# Nanobody changes at the redox motif of a yeast glutaredoxin

A tryptophan sits in a loop just ahead of the Cys-Pro-Asp-Cys motif of the target, a glutaredoxin domain-containing protein from Saccharomycetales. The nanobody studied here is modelled against this tryptophan and its surroundings. All structures and binding outcomes below are computed, and none is measured.

Target sequence: MSKEYIERAQGLINRHPYLMLSKSWCPDCHYTYEIWNQYNVKEKVHIIELDKFEDQNEADELEKAFTEIAGRKWVPTIFFNGKILGTEEDLKAWTKEGKLTEIFKDSNLIN

Starting nanobody: QVQLVETGGGLVQAGGSLRLSCAASGNLDDDTVLGWFRQAPGKQRELVAAINSKGRALYADSVKGRFTISRDNTKGSVYLQMNSLKPEDTAVYYCAAGSRSPDSANMRYWGRGTQVTVSS

In silico complex, binder last:
């Protein structure tokens, strides 16, 4: 895994306040898209659909880099304000606990 | 190291039904997403439906309410129940498997395809 791709992935995480690593064929990623739509924030989230890259070798290397940074290979993986937030399982748990809106407010995703 | 074999295609009148089956062999991990794609002549291959190992399903808008994907994790099989078929559903249907593994961003394993033809 090249240092160039680690730097690129970290750059994406730092540059975008709300970043989501995704694959368009993944049902759990679409569950997450539904949450973005529910809160009217989909335009605020920079979504990287790895399967849609023209250069699939680039996509594969970038995914490896995100995996190294996150400590886990998974889609969806979500980063808020330069830090890992979690996955669809975390969103599901916070929804069940009634905490999701508070988390989004604390992260400035919503007012 | 996953082999996929589709069955159940054929010719059917509009308004009819077909059930596609796909037997997956080899090592499926807990991260494997199974799905159905289709390709009509001269068109790009498109996602029809996908399902994760816990049963969460995704459907293309064009098939919602008419098609149902299901899987049997003990048999390693995935199914597509296609109801209220239309001529525009005519295509080769492919079973596919994808992992969240970093070795590929796309569906890695594909079946040979099965023809579905819907006559008016």
């Amino acid at each position: 895994m090249s240092k160039e791709y680690i730097e690129r992935a970290q750059g994406l995480i730092n540059r975008h306040p709300y970043l989501m690593l995704s694959k368009s064929w993944c049902p759990d990623c679409h569950y997450t898209y539904e949450i973005w739509n529910q809160y009217n924030v989909k335009e605020k989230v920079h979504i990287i659909e790895l399967d849609k890259f023209e250069d699939q070798n680039e996509a594969d290397e970038l995914e490896k880099a995100f995996t190294e940074i996150a400590g886990r290979k998974w889609v969806p993986t979500i980063f808020f304000n330069g830090k890992i937030l979690g996955t669809e399982e975390d969103l599901k748990a916070w929804t069940k606990e009634g905490k999701l809106t508070e988390i989004f407010k604390d992260s400035n995703l919503i007012n | 190291q996953v082999q996929l074999v589709e069955t159940g295609g054929g010719l059917v009148q509009a308004g009819g039904s077909l059930r596609l089956s796909c037997a997956a062999s080899g090592n499926l991990d807990d991260d494997t997403v199974l799905g159905w794609f289709r390709q009509a002549p001269g068109k790009q291959r498109e996602l029809v439906a996908a399902i994760n190992s816990k049963g969460r399903a995704l459907y293309a808008d064009s098939v919602k309410g008419r098609f149902t994907i299901s899987r049997d994790n003990t048999k390693g099989s995935v199914y597509l129940q296609m109801n209220s078929l239309k001529p525009e559903d005519t295509a080769v249907y492919y079973c596919a498997a994808g992992s969240r593994s970093p070795d590929s961003a796309n569906m890695r394993y594909w079946g040979r395809g099965t023809q579905v033809t819907v006559s008016s």

Numbering is sequential along each chain and follows no antibody scheme. Changed residues belong to the binder, and the partners they touch belong to the target. Each round modifies the incumbent, the best design so far, which stays in place unless a replacement is stated.

## I51V/R56K/S99L

In CDR2, Ile51 grazes the target's Pro27, while Arg56 rests on Pro27 and Tyr31 and pairs with Asp28, close to the like-charged Lys92. Ser99 in CDR3 makes a backbone hydrogen bond to Lys23. I51V/R56K/S99L yields a binder predicted to grip less firmly than the starting design. No reliable pose emerges, so contacts cannot explain the loss.

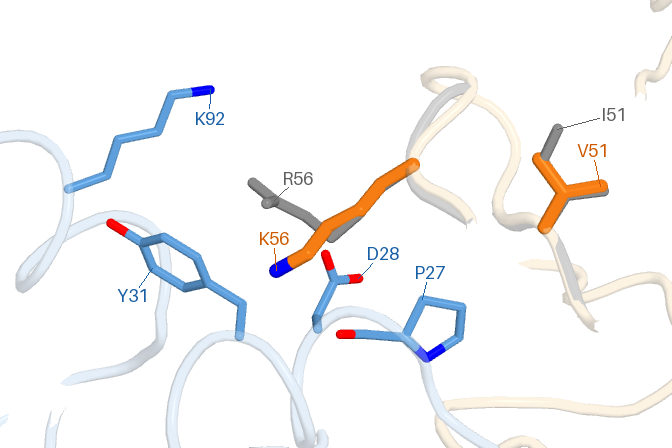
R56K and I51V overlaid on the earlier pose, with old side chains gray, new ones orange and target Pro27, Asp28, Tyr31 and Lys92 blue. Here and below, any dashes link polar atoms that lie close in one sampled model; the text goes by what most predictions agree on, which may be fewer bonds.

## N106P

Asn106 in CDR3 lies against the target's Asp51 and hydrogen-bonds to its backbone. Introducing N106P increases predicted affinity, and the variant becomes the incumbent. Proline packs on Gln56, while the binder's Ala105 gains contact with Asp51 and loses a hydrogen bond to Asp60. The ring may stiffen the loop enough to outweigh the lost bonds.

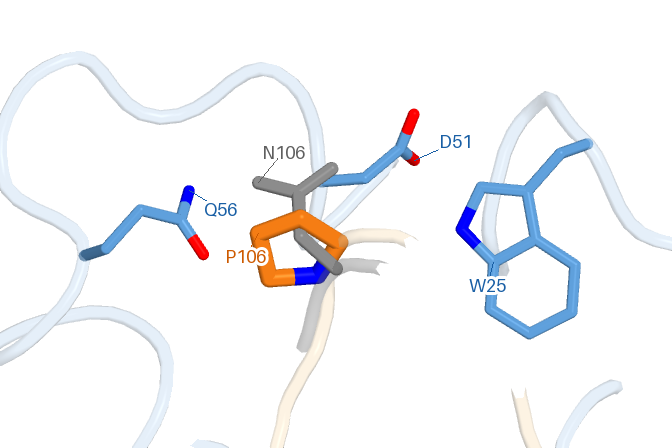
N106P with target Trp25, Asp51 and Gln56.

## R100Y/S101V/A105Q

Arg100 lies against the target's Cys26, Trp74 and Val75 and forms salt bridges with Asp28 and Glu88. Ser101 touches Trp74, and Ala105 sits on Leu50 and Asp51, with a backbone bond to Trp25. For this variant, predicted binding deteriorates sharply. Gln105 adds hydrogen bonds to Asp60 and Glu63, and Val101 bonds through its backbone to Lys73. Tyr100 packs well and hydrogen-bonds to Asp28 but cannot form salt bridges, so the missing charge is a plausible cause.

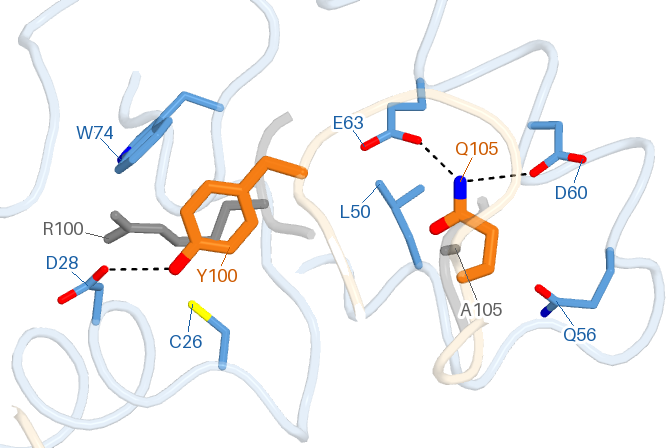
A105Q and R100Y with target Cys26, Asp28, Leu50, Asp60, Glu63 and Trp74.

## N52T/R100K/S104W

Asn52 in CDR2 hydrogen-bonds to the target's Asp28, Arg100 pairs with Asp28 and Glu88, and Ser104 only skims Lys23 and Asp60. I read the prediction for N52T/R100K/S104W as a large gain for binding, and all three changes enter the incumbent. Thr52 packs on Pro27, and Trp104 reaches Gln56. Lys100 keeps the salt bridges and adds a hydrogen bond between its backbone and that of Val75. Added packing with the charge preserved may explain the gain, though no change can be credited alone.

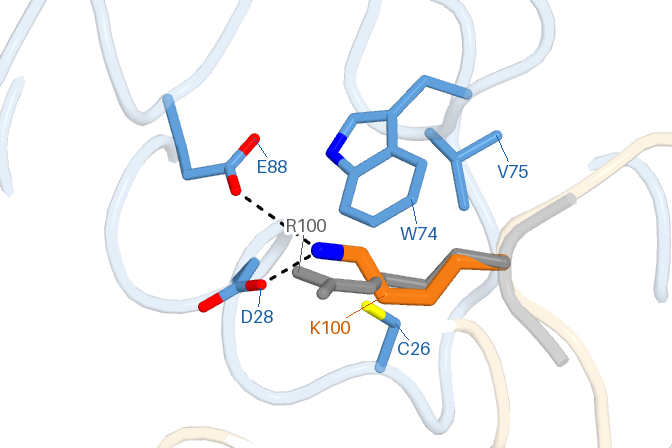
R100K with target Cys26, Asp28, Trp74, Val75 and Glu88.

## V33I/K54P/P106A

Val33 in CDR1 touches the target's Trp25 and Pro27, Lys54 in CDR2 pairs with Glu89, and Pro106 rests on Asp51 and Gln56. The variant is predicted to bind much less strongly. Ile33 keeps the same partners, but Pro54 has no stable contact and Ala106 hardly reaches the target. The lost salt bridge and a looser CDR3 could both contribute.

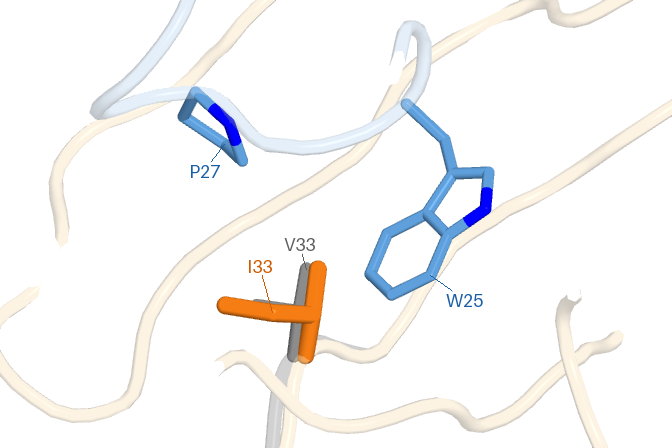
V33I with target Trp25 and Pro27.

## D31F/A50V/D103S

Asp31 in CDR1 leans on the target's Trp74, Ala50 in CDR2 meets Pro27, and Asp103 in CDR3 lies at the fringe of the interface. D31F/A50V/D103S yields a binder expected to grip far less firmly. Phe31 and Val50 retain their partners and Ser103 remains peripheral, so the contacts leave this loss unexplained.

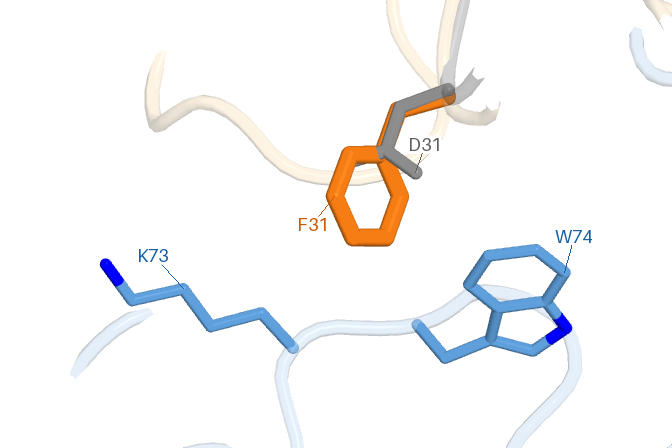
D31F with target Lys73 and Trp74.

## L58F/K100Y

Leu58 in CDR2 covers the target's Pro27 and His30, while Lys100 bridges Asp28 and Glu88 and bonds to the Val75 backbone. Introducing L58F/K100Y greatly decreases predicted affinity. Phe58 keeps leucine's contacts. Tyr100 gives up the salt bridges and the Val75 bond, again suggesting that a neutral ring is a poor substitute for a cation here.

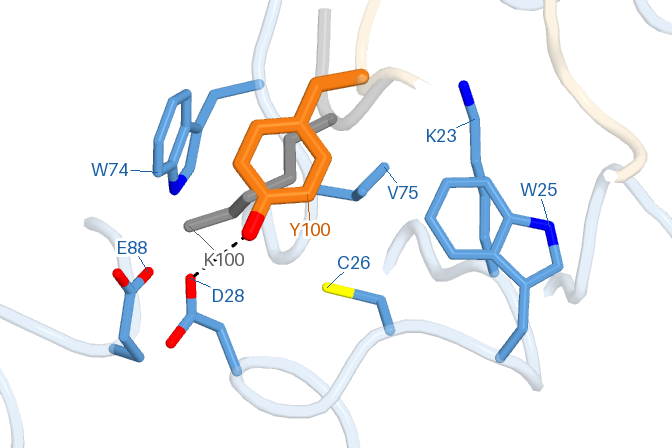
K100Y with target Trp25, Cys26, Asp28, Trp74, Val75 and Glu88.

## K100R/P106E

Lys100 engages the target's Asp28 and Glu88, and Pro106 packs on Asp51 and Gln56. For K100R/P106E, modelled binding deteriorates markedly. The pose shifts, and Arg100 pairs with Asp28 but not Glu88. Glu106 finds Lys23 and Lys73, yet also approaches Asp60 and Glu63. Since arginine served at 100 in earlier incumbents, repulsion of the glutamate is the likelier cause.

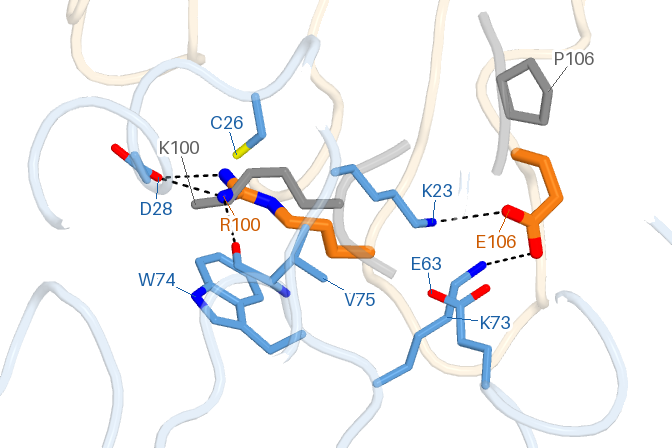
K100R and P106E with target Lys23, Asp28, Glu63, Lys73 and Trp74.

## A105L/M107F

Ala105 fits against the target's Leu50 and Asp51 and bonds through its backbone to Trp25, on which Met107 also packs. In my reading, A105L/M107F is a large predicted loss for binding. The variant has no dependable pose. Crowding near Trp25 is possible, but there are no contacts to confirm it.

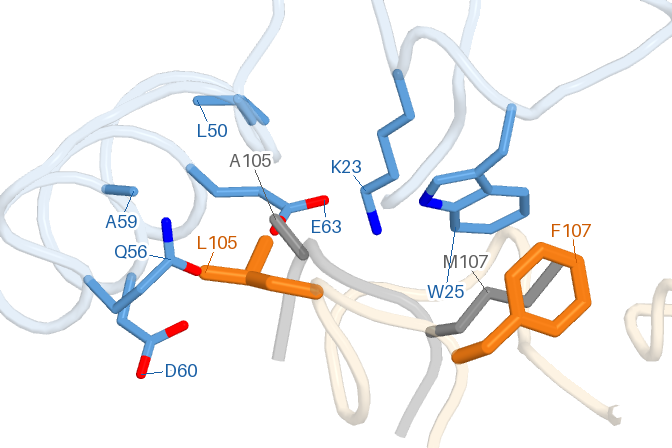
A105L and M107F with target Lys23, Trp25, Leu50, Gln56 and Asp60.

## S99V/M107I

Ser99 makes a backbone bond to the target's Lys23, and Met107 lies on Trp25. The S99V/M107I variant is expected to bind far less strongly. Its placement on the target is uncertain. Both replacements branch close to the backbone and might distort CDR3, although this is conjecture.

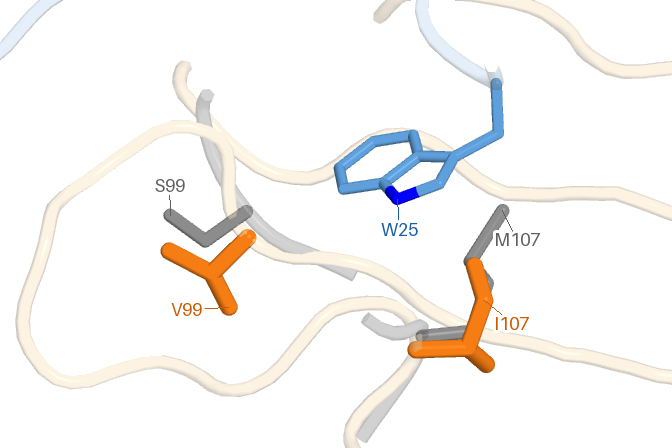
S99V and M107I with target Trp25.

## L58V/A105Q

Leu58 contacts the target's Pro27 and His30, and Ala105 sits by Trp25, Leu50 and Asp51. L58V/A105Q yields a binder with a much weaker predicted grip and no trustworthy pose. Every enlargement of Ala105 has accompanied a large loss, which hints at limited room, but the shorter residue at 58 may share the blame.

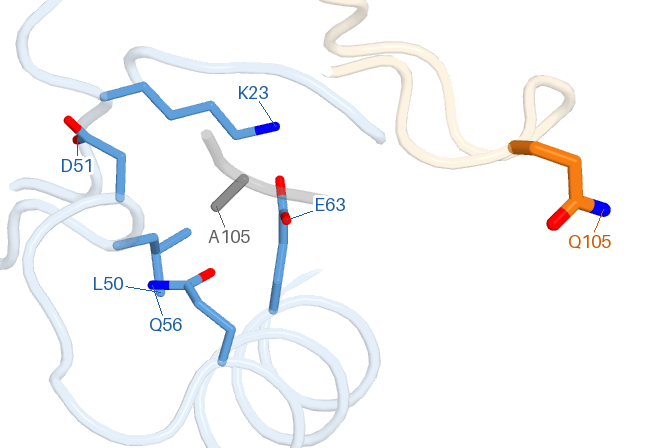
A105Q overlaid on the earlier pose, with target Lys23, Leu50, Asp51, Gln56 and Glu63.

## K100R/P102G/P106K

Lys100 pairs with the target's Asp28 and Glu88, Pro102 touches Glu63, Thr67 and Lys73, and Pro106 meets Asp51 and Gln56. Introducing these changes leaves predicted affinity about unchanged. Arg100 preserves the salt bridges, and Lys106 keeps proline's partners while bonding to the Asp51 backbone. Gly102 sheds most of its packing, perhaps offset by a new salt bridge from the binder's Asp103 to Lys73.

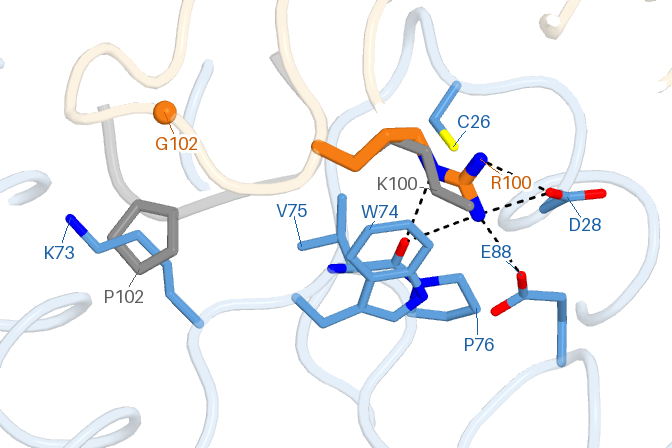
K100R and P102G with target Cys26, Asp28, Lys73, Trp74, Val75 and Glu88.

## S99A/K100R/P106R

Ser99 bonds to the target's Lys23, Lys100 to Asp28, Glu88 and Val75, and Pro106 packs on Asp51 and Gln56. For this variant, computed binding deteriorates. Arg106 adds hydrogen bonds to the backbone of Asp51 and Phe53. Ala99 loses the Lys23 bond, however, and Arg100 keeps its salt bridges without the Val75 bond. A subtly reseated loop may be responsible.

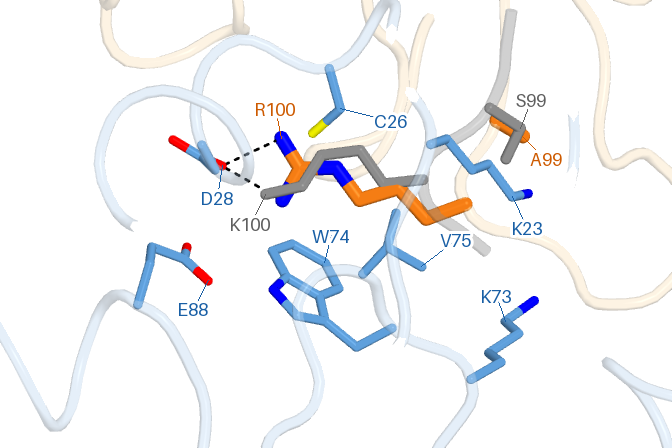
K100R and S99A with target Lys23, Asp28, Trp74, Val75 and Glu88.

## K100R/P102K

Lys100 lies along the target's Cys26, Trp74 and Val75 and pairs with Asp28 and Glu88, while Pro102 rests on Glu63, Thr67 and Lys73. I take K100R/P102K to be a predicted gain for binding, and it becomes the incumbent. Arg100 loses Glu88 but holds Asp28, bonds to the Val75 backbone and reaches Trp25. The binder's Lys102 and Asp103 both make backbone bonds to Lys73, as Ser99 and Ser101 release Lys23. Replacing proline may let the loop settle against Lys73, though that change is not tested alone.

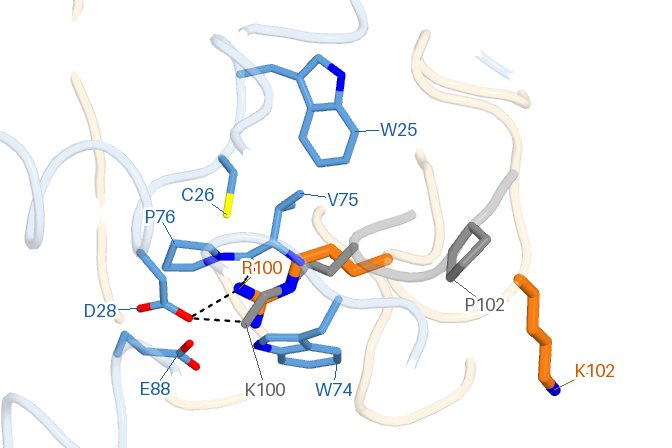
K100R and P102K with target Trp25, Asp28, Trp74, Val75 and Glu88.

## L58F

Leu58 now touches the target's Trp25 as well as Pro27 and His30. The L58F variant is predicted to bind about as strongly. Phenylalanine loses Trp25 but keeps the other partners. This tolerance suggests that K100Y drove the earlier loss with L58F/K100Y.

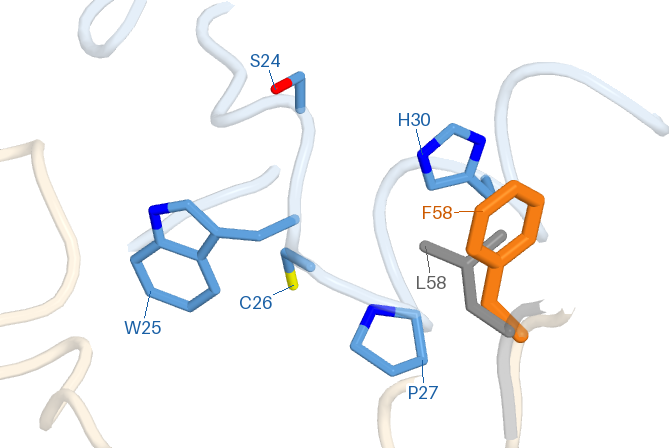
L58F with target Trp25, Pro27 and His30.

## L58Y/G98F/K102R

Leu58 spans the target's Trp25, Pro27 and His30, Gly98 in CDR3 scarcely meets Trp25, and Lys102 makes a backbone bond to Lys73. L58Y/G98F/K102R yields a binder modelled as gripping less firmly. Tyr58 makes the same contacts as phenylalanine, and Arg102 retains the Lys73 bond. Phe98 packs on Trp25, but the binder's Ala105 loses its bond to that residue, so the added bulk may displace the loop.

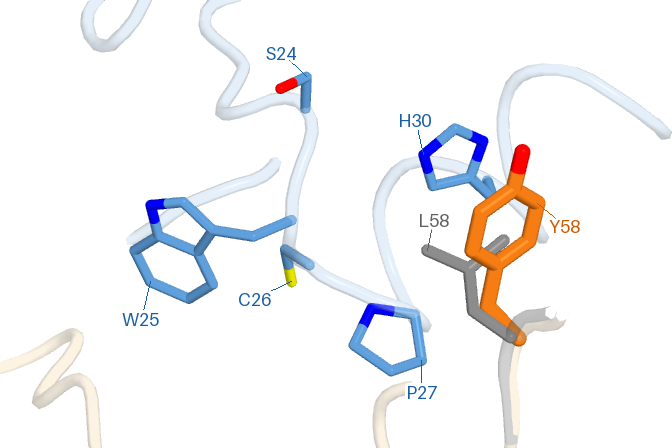
L58Y with target Trp25, Pro27 and His30.

## T52S

Thr52 packs on the target's Pro27. Introducing T52S leaves expected affinity essentially unchanged. Serine only brushes Pro27, while the binder's Arg100 regains Glu88 and Ser101 touches Trp74. Threonine's methyl group appears dispensable.

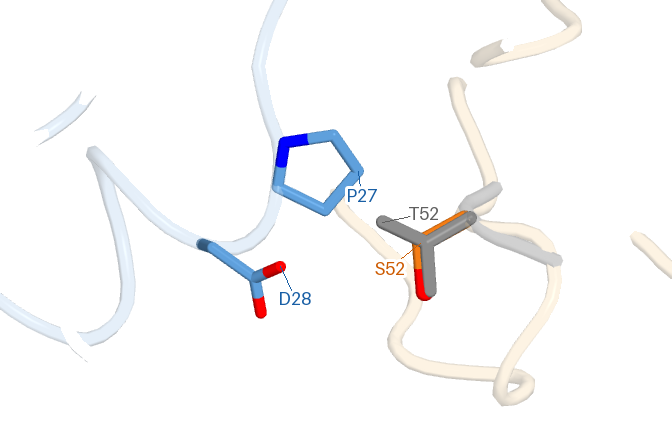
T52S with target Pro27 and Asp28.

## R100F/W104L

Arg100 pairs with the target's Asp28, bonds to the Val75 backbone and packs among Trp25, Cys26 and Trp74. Trp104 rests on Asp60. For R100F/W104L, predicted binding deteriorates severely. Leu104 packs on Gln56, Ala59 and Asp60, but Phe100 loses Asp28 and Val75, and binder residues 102 and 103 release Lys73. As with tyrosine, the absent charge is the likeliest explanation.

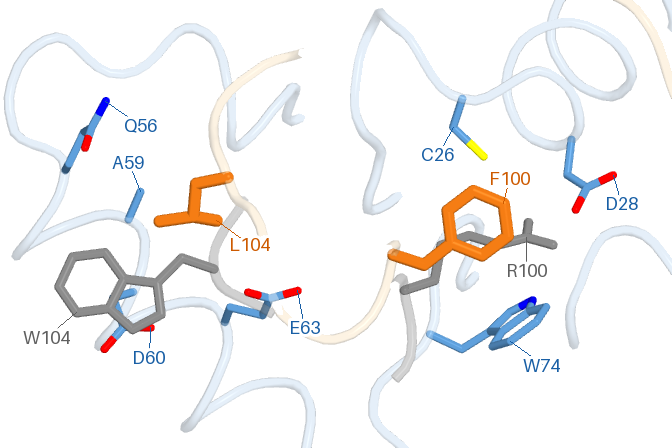
R100F and W104L with target Cys26, Asp28, Gln56, Asp60 and Trp74.

## The final design

The best design is the incumbent established by K100R/P102K. It differs from the start by N52T/P102K/S104W/N106P, with position 100 restored to arginine. It is predicted to bind far better than the starting nanobody, and its interface is modelled with confidence.

Final nanobody: QVQLVETGGGLVQAGGSLRLSCAASGNLDDDTVLGWFRQAPGKQRELVAAITSKGRALYADSVKGRFTISRDNTKGSVYLQMNSLKPEDTAVYYCAAGSRSKDWAPMRYWGRGTQVTVSS

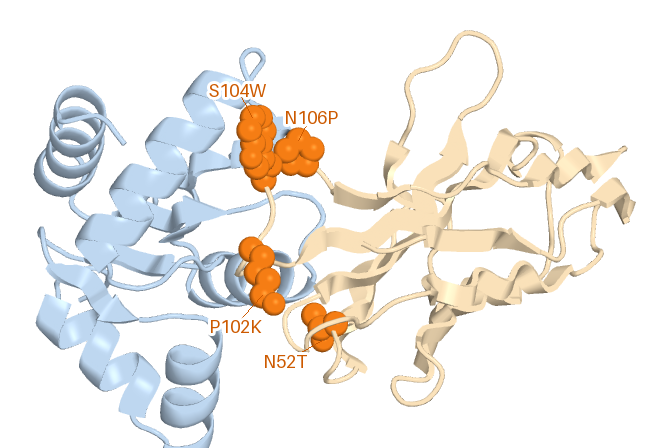
The final complex, with the target pale blue, the binder pale orange and side chains that differ from the start as orange spheres.

## What the target wants

The predictions favor a long, positively charged side chain at binder position 100, able to lie along the target's Cys26, Trp74 and Val75 and pair with Asp28. Arginine and lysine both serve, whereas every variant with an aromatic residue there fares far worse. In CDR2, Arg56 also pairs with Asp28, and Lys54 with Glu89.

The target's Trp25 and Pro27 form a nonpolar patch, covered by the binder's Val33, framework Leu47, Ala50, Thr52, Leu58 and Met107. Position 58 accepts leucine or phenylalanine, and position 52 threonine or serine. Further along CDR3, the predictions favor Lys102, Trp104 and Pro106, with backbone bonds from 102 and 103 to the target's Lys73. Of these, only Pro106 shows its benefit in isolation.

The predictions disfavor removing the charge at 100, placing an acid at 106, enlarging Gly98 or Ala105, and replacing Ser99 or Met107. These warnings rest on combined changes, so they are less certain for any single position.